Designing a small helical binder for a DnaA-like protein

How can a small protein hold on to a surface that mixes nonpolar side chains, charged groups and exposed loop backbone? The site considered here, on a DnaA-like protein from Rhodobacterales, has all three. Covering nonpolar surface is generally rewarded, but any polar group buried along the way needs a partner to replace the water it loses. All structures and binding outcomes below come from computation, not measurement.

Target sequence, possibly a single domain of the protein: MPQQLSFDLPVRPSLAAGDYVVSEANEAAYVMVCEQAWPVGKMALIGAPGAGKTHLARVWQAQMGGHIWQAGGLDAGGGLPPDGANLVIEDMERLPRSAEEYVFHVHNHILNTGGQLLVTSDRGPGDWAIRLPDLASRMQAMPAVSIGDPDEWLMTAVLAKLFADRQLVPTPDVIPFLVSKLPRSLAIAADVVAQMDAAALAHRRPLNRPLARQVLDNRAVHG

Starting binder, 65 residues: MSKREEFREIFEDFQKKFDEFMEKQEEFEKLEWTEETRKEYEEVFNKFYEALQEFAEKYRKIFRR

Modelled complex:
Amino acid sequence: MPQQLSFDLPVRPSLAAGDYVVSEANEAAYVMVCEQAWPVGKMALIGAPGAGKTHLARVWQAQMGGHIWQAGGLDAGGGLPPDGANLVIEDMERLPRSAEEYVFHVHNHILNTGGQLLVTSDRGPGDWAIRLPDLASRMQAMPAVSIGDPDEWLMTAVLAKLFADRQLVPTPDVIPFLVSKLPRSLAIAADVVAQMDAAALAHRRPLNRPLARQVLDNRAVHG
Amino acid sequence: MSKREEFREIFEDFQKKFDEFMEKQEEFEKLEWTEETRKEYEEVFNKFYEALQEFAEKYRKIFRR
């Protein structure tokens, strides 16, 4: 039989499909941080620089009261916050080794007196290089909410959604390959899926790793 | 149940399904791409897509009221 003759009634995947997933995640971060009580009294807000962490932290601080500290400006000395105080510590990845015991005591004081502690960082607590074991344990146990740029699981989920929204099923190695090669941009992910769709249809090719590589190579030449 | 507890439940459920999908991805990467393996993988892929849609819908119910 001849190959599929396309009349090119386009599958019109929403170019905002990735934006829905990102928008849902950012809205969840807002609600998790700002619209509910925290059972353990602490929360980490994780996201790339410019993702909106400081904005959300300031919204929370305006609602709750308290202070915002910069982790990089802390040292071994300092008083404890008032009983019941809420606190934001920004950019925990920049916490000096010399401030770790102080922050451990502040953490315990905030929680023991009924306050809440919000911290922000561009990476998870395991990557903050904390040397004091007691502080490291407390930070790694902290519930975390992500905002902004997608991580690997979100890129995987979005790529799967982008293909499935077009009623396409790529070979099993395509999505892992794309996750490993693409910048962490949902807009680029959407473009690549659309380009693979168009190329596969035009040339009657399977949605496989060779096609994905060709699409990426073409983008590197033209972009 | 608080919104945070509800979110944690739906996220943990989705995380489990995501991990299962990743394991299947690795398994199917090693298989010869035949008509039978294609159909089996399509079921796995579509099941994950359904899990993602379910997560998104449950998320909206929690956070949009």
């Amino acid at each position: 039989m001849p190959q599929q003759l396309s009349f090119d009634l386009p599958v019109r995947p929403s170019l905002a499909a990735g934006d829905y997933v990102v928008s849902e995640a950012n809205e969840a971060a807002y609600v998790m941080v700002c619209e509910q009580a925290w059972p353990v009294g602490k929360m980490a807000l994780i996201g790339a620089p410019g993702a909106g962490k400081t904005h959300l932290a300031r919204v929370w601080q305006a609602q709750m009261g308290g202070h915002i500290w910069q982790a990089g400006g802390l040292d071994a000395g300092g008083g404890l916050p008032p009983d019941g105080a809420n606190l934001v510590i920004e950019d925990m990845e920049r916490l000096p080794r010399s401030a770790e015991e102080y922050v451990f005591h502040v953490h315990n004081h905030i929680l023991n007196t009924g306050g809440q502690l919000l911290v922000t960082s561009d990476r998870g607590p395991g990557d903050w290089a904390i040397r004091l074991p007691d502080l490291a344990s407390r930070m790694q146990a902290m519930p975390a909410v992500s905002i902004g740029d997608p991580d690997e699981w979100l890129m995987t989920a979005v790529l799967a959604k982008l293909f499935a929204d077009r009623q396409l099923v790529p070979t099993p190695d395509v999505i892992p390959f794309l996750v490993s090669k693409l910048p962490r941009s949902l807009a680029i992910a959407a473009d690549v899926v659309a380009q693979m769709d168009a190329a596969a249809l035009a040339h009657r090719r399977p949605l496989n790793r060779p096609l994905a590589r060709q699409v990426l190579d073409n983008r590197a030449v033209h972009g | 149940m608080s919104k945070r507890e509800e979110f944690r439940e739906i996220f943990e459920d989705f995380q489990k399904k995501f991990d299962e999908f990743m394991e299947k991805q690795e398994e199917f990467e090693k298989l010869e791409w035949t008509e039978e393996t294609r159909k089996e993988y399509e079921e796995v892929f579509n099941k994950f897509y359904e899990a993602l849609q379910e997560f998104a819908e449950k998320y909206r119910k929690i956070f949009r009221r």

The binder begins with two helices joined by a loop. On helix 1, F11, F14 and F18 gather around target W153. On helix 2, F45, F48, Y49 and L52 cover the target helix bearing A157, A160 and A164, while residues near the binder's turn meet the target loop around P172. Each step makes mutations in the template, the best design so far, and is judged against it.

Step 1. What does Y41→W, on helix 2, do to the starting design?

Result: It is predicted to bind far more tightly. The tyrosine lay against target V169 and P172. Tryptophan keeps the P172 contact and hydrogen-bonds to the backbone of target P170, although binder F45 loses touch with target I175. The indole probably suits this loop because it offers both a broad face for proline and an NH for a backbone carbonyl. This design becomes the template.

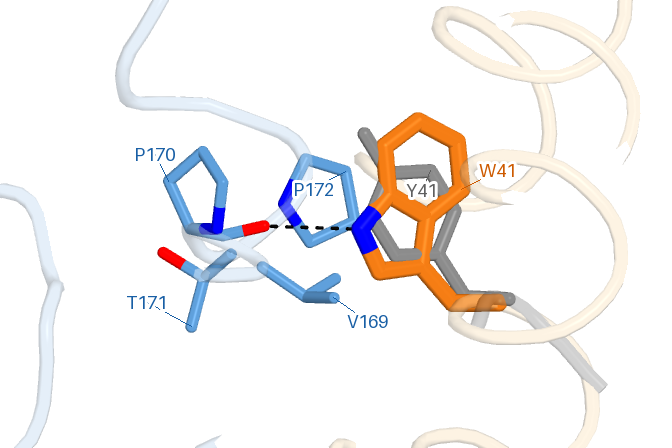
Y41→W beside target V169, P170, T171 and P172, with the old binder laid onto the new pose, the old side chain gray, the new one orange and target residues blue. Each close-up shows one of several predicted models, with close polar atoms joined by dashes; the text goes by what most predictions agree on, which may be fewer bonds.

Step 2. How does the template respond to W33→I + Y49→D + A56→Y, in the loop and helix 2?

Result: The set is computed to be strongly unfavorable. No reliable pose emerges, so the new contacts are unknown. W33 had covered target T171 and P172, Y49 had hydrogen-bonded to target D165, and A56 had no steady partner. Losing two aromatic rings and placing an acid near D165 are plausible causes. The template stays.

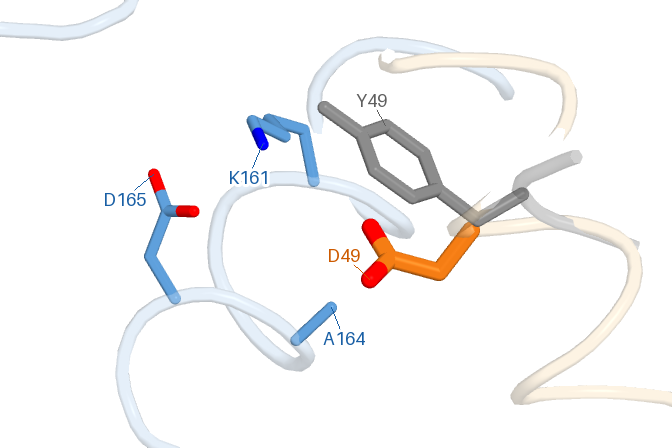
Y49→D with target K161, A164 and D165.

Step 3. What follows from A56→I + Y59→Q + R60→N, toward the end of helix 2?

Result: These mutations are predicted to stabilize the complex. None of the old residues held a steady target contact. Now I56 rests against target V21 and K161, Q59 hydrogen-bonds to the backbone of target Y20 and V22, and N60 to that of target G18. The pose shifts, adding a hydrogen bond from binder Q15 to target W153 and a contact from binder F63 to target Y30. Engaging another loop likely helps, though no single mutation can be credited. All three enter the template.

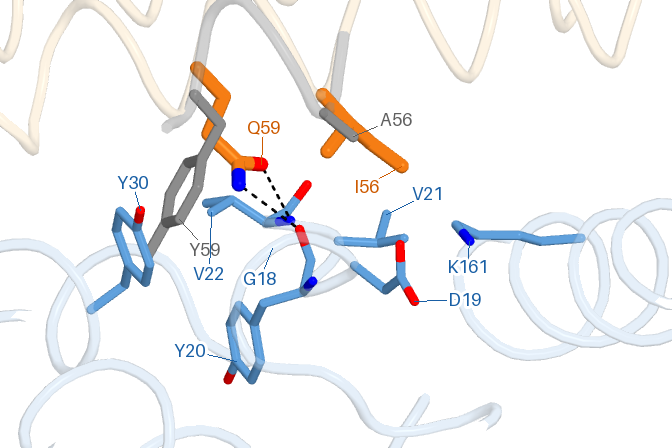
Y59→Q and A56→I with target G18 through V22, Y30 and K161.

Step 4. Across both helices, what is the effect of Q15→F + Q25→N + N46→A + L52→F?

Result: The variant is predicted to bind more weakly. F52 spreads from target K161 onto V21, A157 and V158, but F15 replaces the hydrogen bond to target W153 with simple packing, and the shorter N25 only grazes target P172 and P176. Position 46 remains marginal, and binder R8 loses its salt bridge to target E27. The polar losses may outweigh the added packing. The template is unchanged.

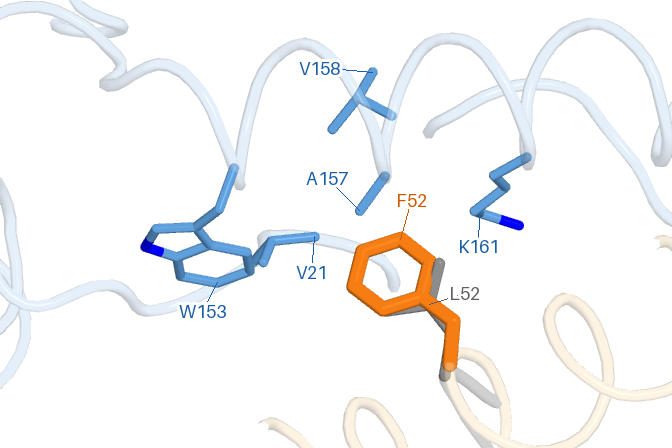
L52→F among target V21, W153, A157, V158 and K161.

Step 5. And what of Q25→I + N46→L + L52→F?

Result: This combination is predicted to be deleterious. I25 keeps target P176 but leaves P172, L46 finds no steady partner, and F52 again reaches target V21 and A157. Binder Q15, though unmutated, loses its bond to target W153. Both F52 variants lack that bond, so the larger ring may disturb the nearby fit, but it is never tested alone. The set is dropped.

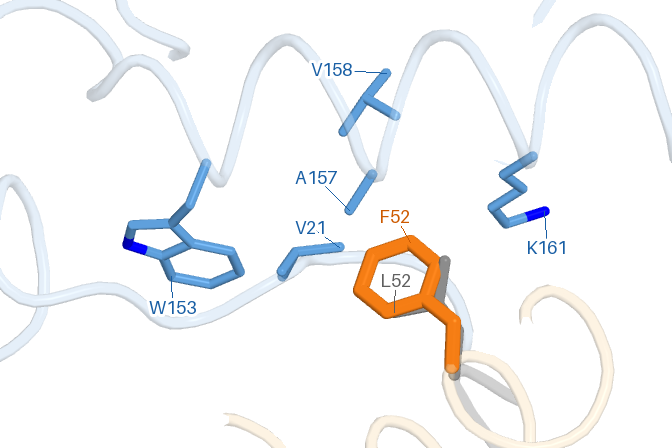
L52→F with target V21, W153, A157, V158 and K161.

Step 6. How does E29→M + E42→Q + I56→L + R64→S fare, spanning both helices and the tail?

Result: It is predicted to be neutral. M29 still meets target P172 and D173, Q42 target V169, and L56 target V21 and K161. S64 gives up only glancing contacts. Preserved packing fits the unchanged outcome, and the template is retained.

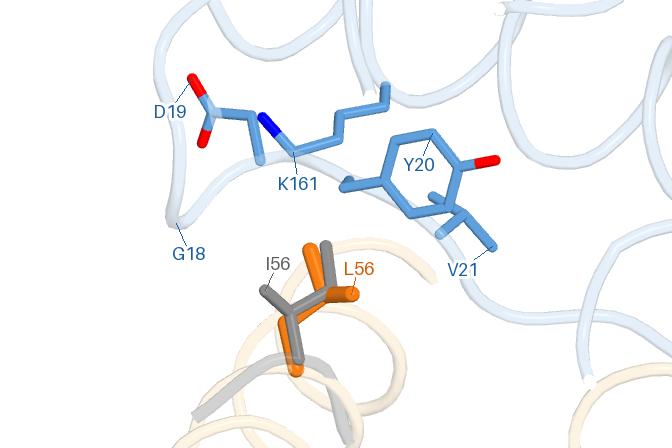
I56→L near target G18 through V21 and K161.

Step 7. What happens with F7→W + F28→L on helix 1, plus I56→A + F63→Y on helix 2?

Result: The complex is predicted to be destabilized. W7 keeps target V22 and E27, but L28 scarcely reaches target P172 and A56 loses target V21 and K161. Y63 holds target Y30 while trading V31 for E35, and binder Q15 loses its hydrogen bond. Shrinking two packing residues is a likely cost. None of these is kept.

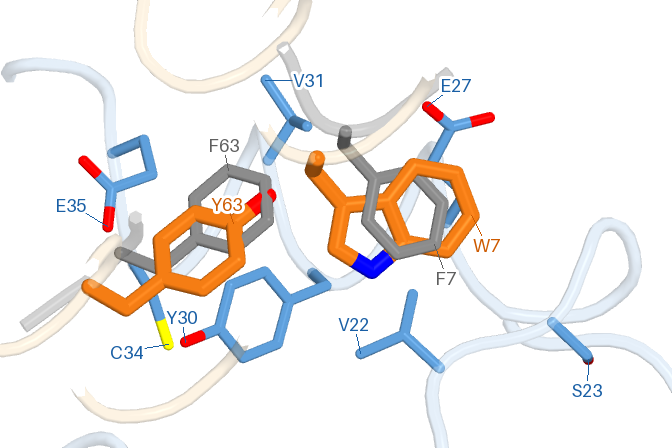
F63→Y and F7→W with target V22, E27, Y30, V31 and E35.

Step 8. What does F7→L + F11→V + F48→Y + N60→L do, with two mutations on each helix?

Result: Binding is predicted to be weaker. V11 no longer covers target W153, and L60 touches target G18 without the backbone hydrogen bond. L7 keeps target V22 and exchanges E27 for Y30, while Y48 stays on target A160. The lost aromatic contact and hydrogen bond are the natural suspects. The template stands.

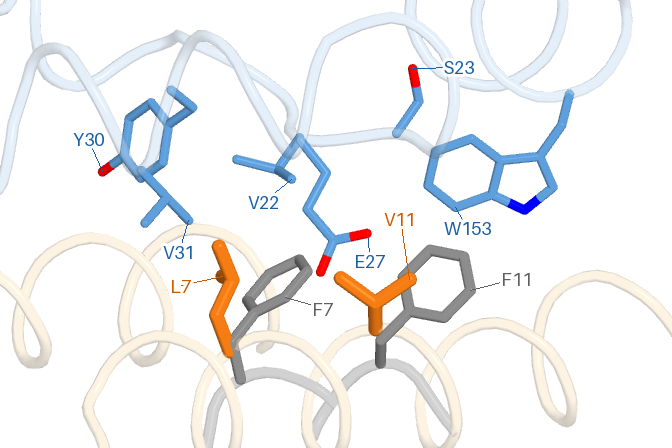
F7→L and F11→V with target V22, E27, Y30 and W153.

Step 9. How does F11→L + F28→L + Y49→R + R64→Y compare with the template?

Result: It is computed to be unfavorable. In the tail, Y64 gains a hydrogen bond to the backbone of target A17 and meets target V59 and Q63. L11 still touches target W153, but L28 again nearly loses target P172. R49 retains only target A164, forming no salt bridge where tyrosine had bonded to D165. The gain at the edge apparently cannot repay the loss of three rings, and the variant is set aside.

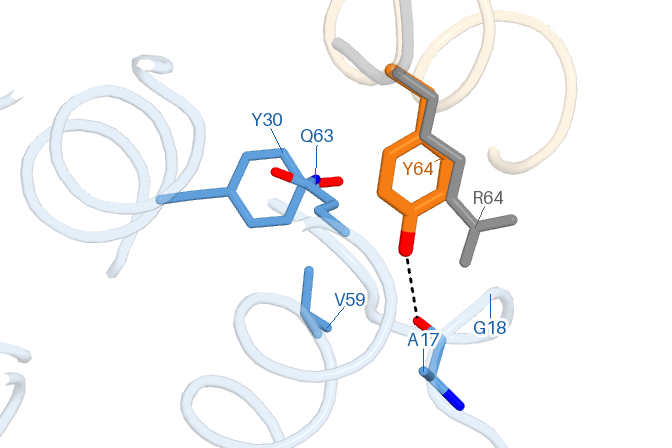
R64→Y with target A17, G18, V59 and Q63.

Step 10. What does N46→L, on helix 2, do by itself?

Result: The mutation is predicted to be neutral. Both side chains merely brush target V169, so the extra hydrophobicity probably has little to cover. This also points to the other mutations as the cause of the decline in step 5. The template keeps N46.

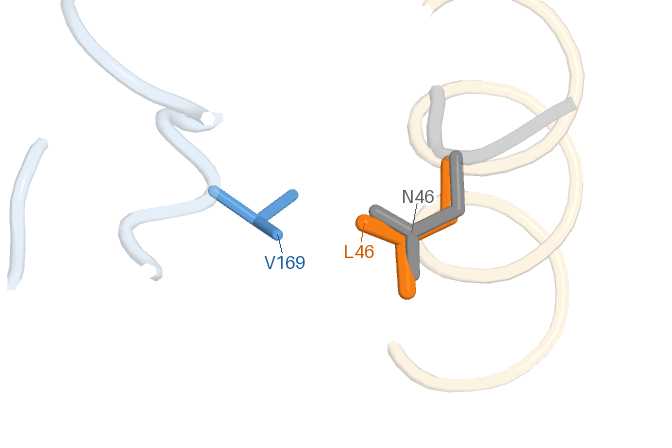
N46→L beside target V169.

Step 11. What is the effect of W41→M, on helix 2?

Result: It is predicted to destabilize the complex severely. Methionine touches target V169 but loses both the P170 backbone bond and the P172 packing, and binder Q25 slips off target P176. Together with step 1, this suggests that being nonpolar is not enough here, and that the indole's shape and NH matter. W41 stays.

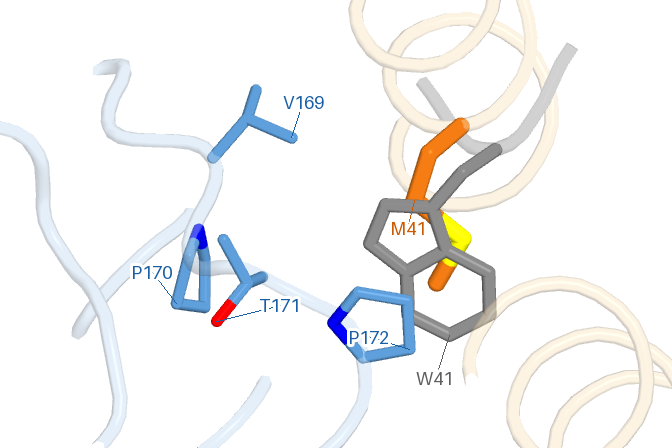
W41→M beside target V169, P170, T171 and P172.

Step 12. What comes of R4→N + E29→D on helix 1, plus L52→N on helix 2?

Result: The design is predicted to bind more weakly. N4 loses target V31, and D29 puts its negative charge close to target D173, where glutamate had packed against P172 and D173. N52 trades packing on target K161 for a backbone hydrogen bond to A157. Repulsion and lost nonpolar contact may both contribute, even though binder Q53 gains a bond to target K161. The template is unchanged.

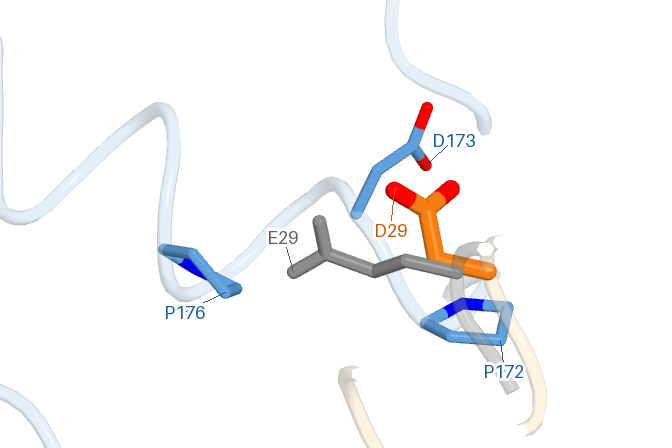
E29→D near target P172, D173 and P176.

Step 13. How does R8→Y + W41→I + I56→S + F63→L fare, across both helices?

Result: It is predicted to be highly deleterious. There is no trustworthy pose to inspect. The old residues supplied a salt bridge to target E27, the hold on target P170 and P172, and packing against target V21, K161, Y30 and V31. Given step 11, removing W41 could explain much of the decline. The set is discarded.

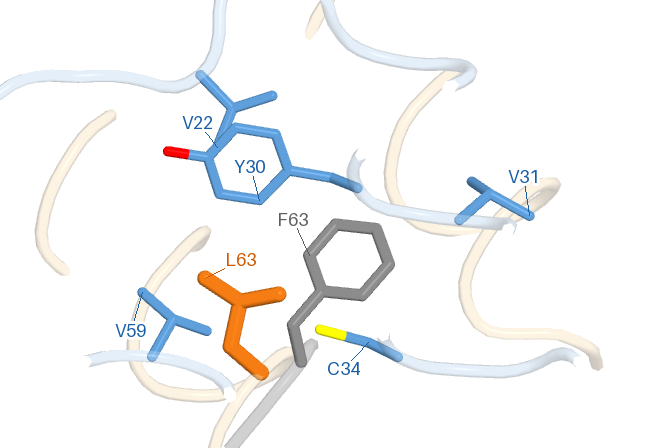
F63→L with target V22, Y30, V31, C34 and V59.

Step 14. What about F7→L + M22→I on helix 1, with F55→S on helix 2?

Result: Predicted binding is essentially unchanged. L7 again meets target V22 and Y30, I22 grazes target T156 as methionine did, and S55 sheds only faint contacts. Small gains and losses elsewhere may cancel. Leucine thus seems tolerable at position 7, making it a less likely culprit in step 8. The template is retained.

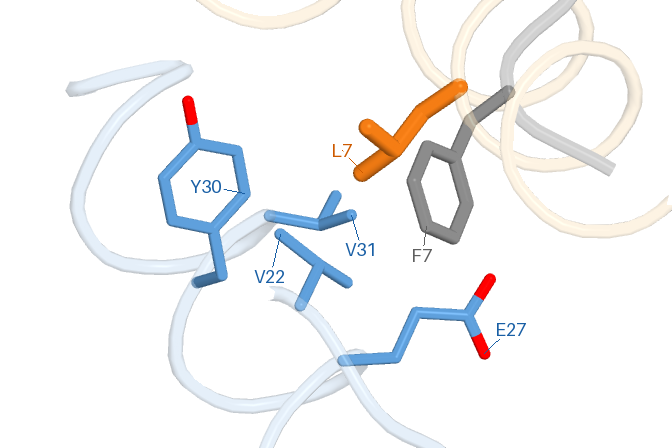
F7→L with target V22, E27, Y30 and V31.

Step 15. What does Q25→V + E29→M + R64→S do, in helix 1 and the tail?

Result: The set is predicted to be neutral. V25 keeps target P176 but not P172, M29 preserves packing on target P172 and D173, and S64 has no steady partner. As in step 6, removing the charge at position 29 brings no evident gain in this company. Nothing is carried forward.

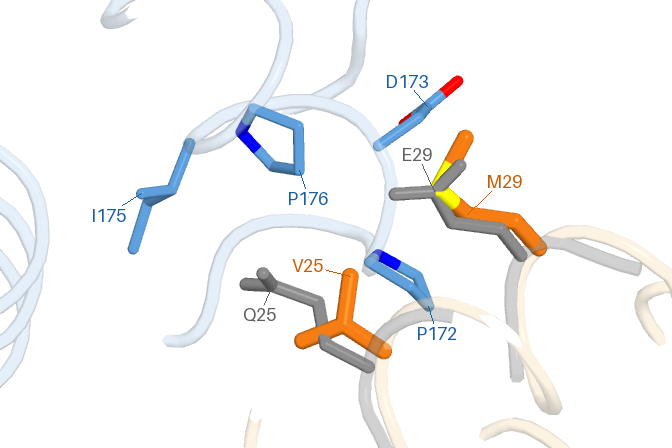
E29→M and Q25→V near target P172, D173, I175 and P176.

Step 16. How does the template respond to F7→K on helix 1, with F45→R + I56→L on helix 2?

Result: The combination is computed to be unfavorable. K7 leaves target V22 and E27 for a salt bridge with E35, and binder R8 loses its own bridge. R45 hydrogen-bonds to the backbone of target L168 but abandons A160, V169 and P170, keeping A164. L56 holds its contacts and adds target D19. The charged residues probably make poor substitutes for rings on nonpolar surface. The template stays.

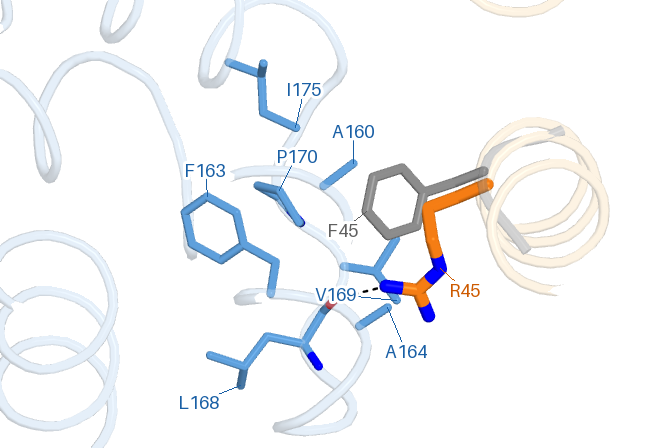
F45→R among target A160, A164, L168, V169 and P170.

Step 17. What follows from I10→V + E29→N on helix 1, with E42→R + Q53→N on helix 2?

Result: The design is predicted to bind more tightly. N29 keeps its packing and adds hydrogen bonds to the backbone of target P172 and D173. N53 bonds to target K161, which glutamine hardly reached. R42 lies on target V169 as glutamate did, and position 10 still has no steady contact. The new hydrogen bonds are a plausible explanation, though no mutation is isolated. All four are carried forward.

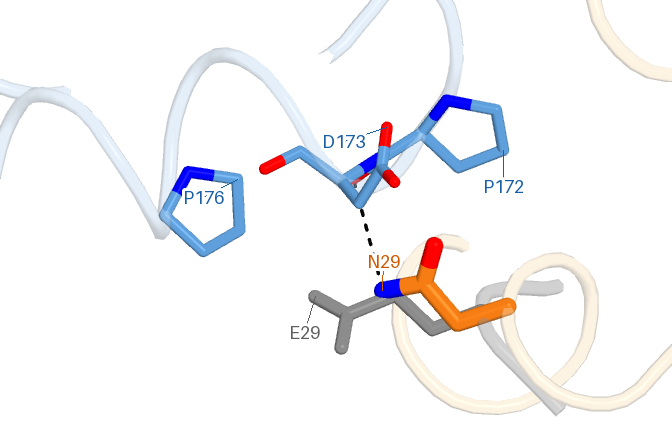
E29→N near target P172, D173 and P176.

The best design overall combines the mutations of steps 1, 3 and 17. It has a confidently modelled interface and is predicted to bind far more tightly than the start.

Its sequence: MSKREEFREVFEDFQKKFDEFMEKQEEFNKLEWTEETRKEWREVFNKFYEALNEFIEKQNKIFRR

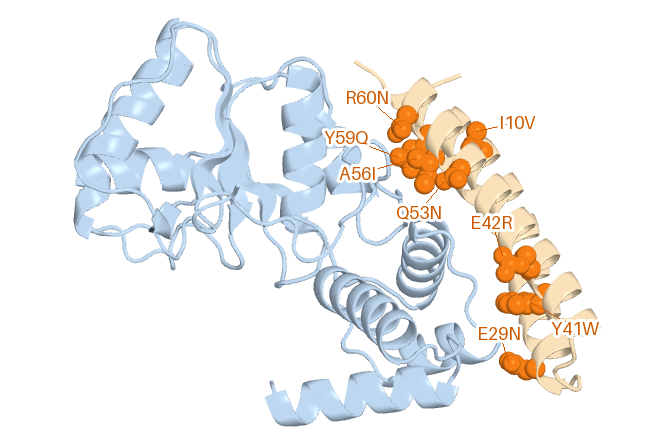
The whole final complex, with the target pale blue, the binder pale orange and side chains that differ from the start as orange spheres.

What does this target want from a binder? Most clearly, the predictions favor tryptophan at binder position 41, lying against target P172 and bonding to the P170 backbone. With less certainty, since these positions changed only in groups, they favor aromatic F28 and W33 at the same loop, F45 and Y49 along the target helix around A164, and F11 against target W153, beside its unmutated neighbors F14 and F18. Medium-sized aliphatic side chains suit positions 52 and 56, near target K161 and V21.

Around that core, the predictions favor neutral amides that can hydrogen-bond: Q59 and N60 to the target backbone from G18 to V22, N29 to the P172 and D173 backbone, Q15 to W153 and N53 to K161. Binder positions 22, 46, 55 and 64 appear tolerant. The predictions disfavor replacing W41, shrinking the core rings, putting charges on nonpolar patches and placing aspartate next to target D165 or D173.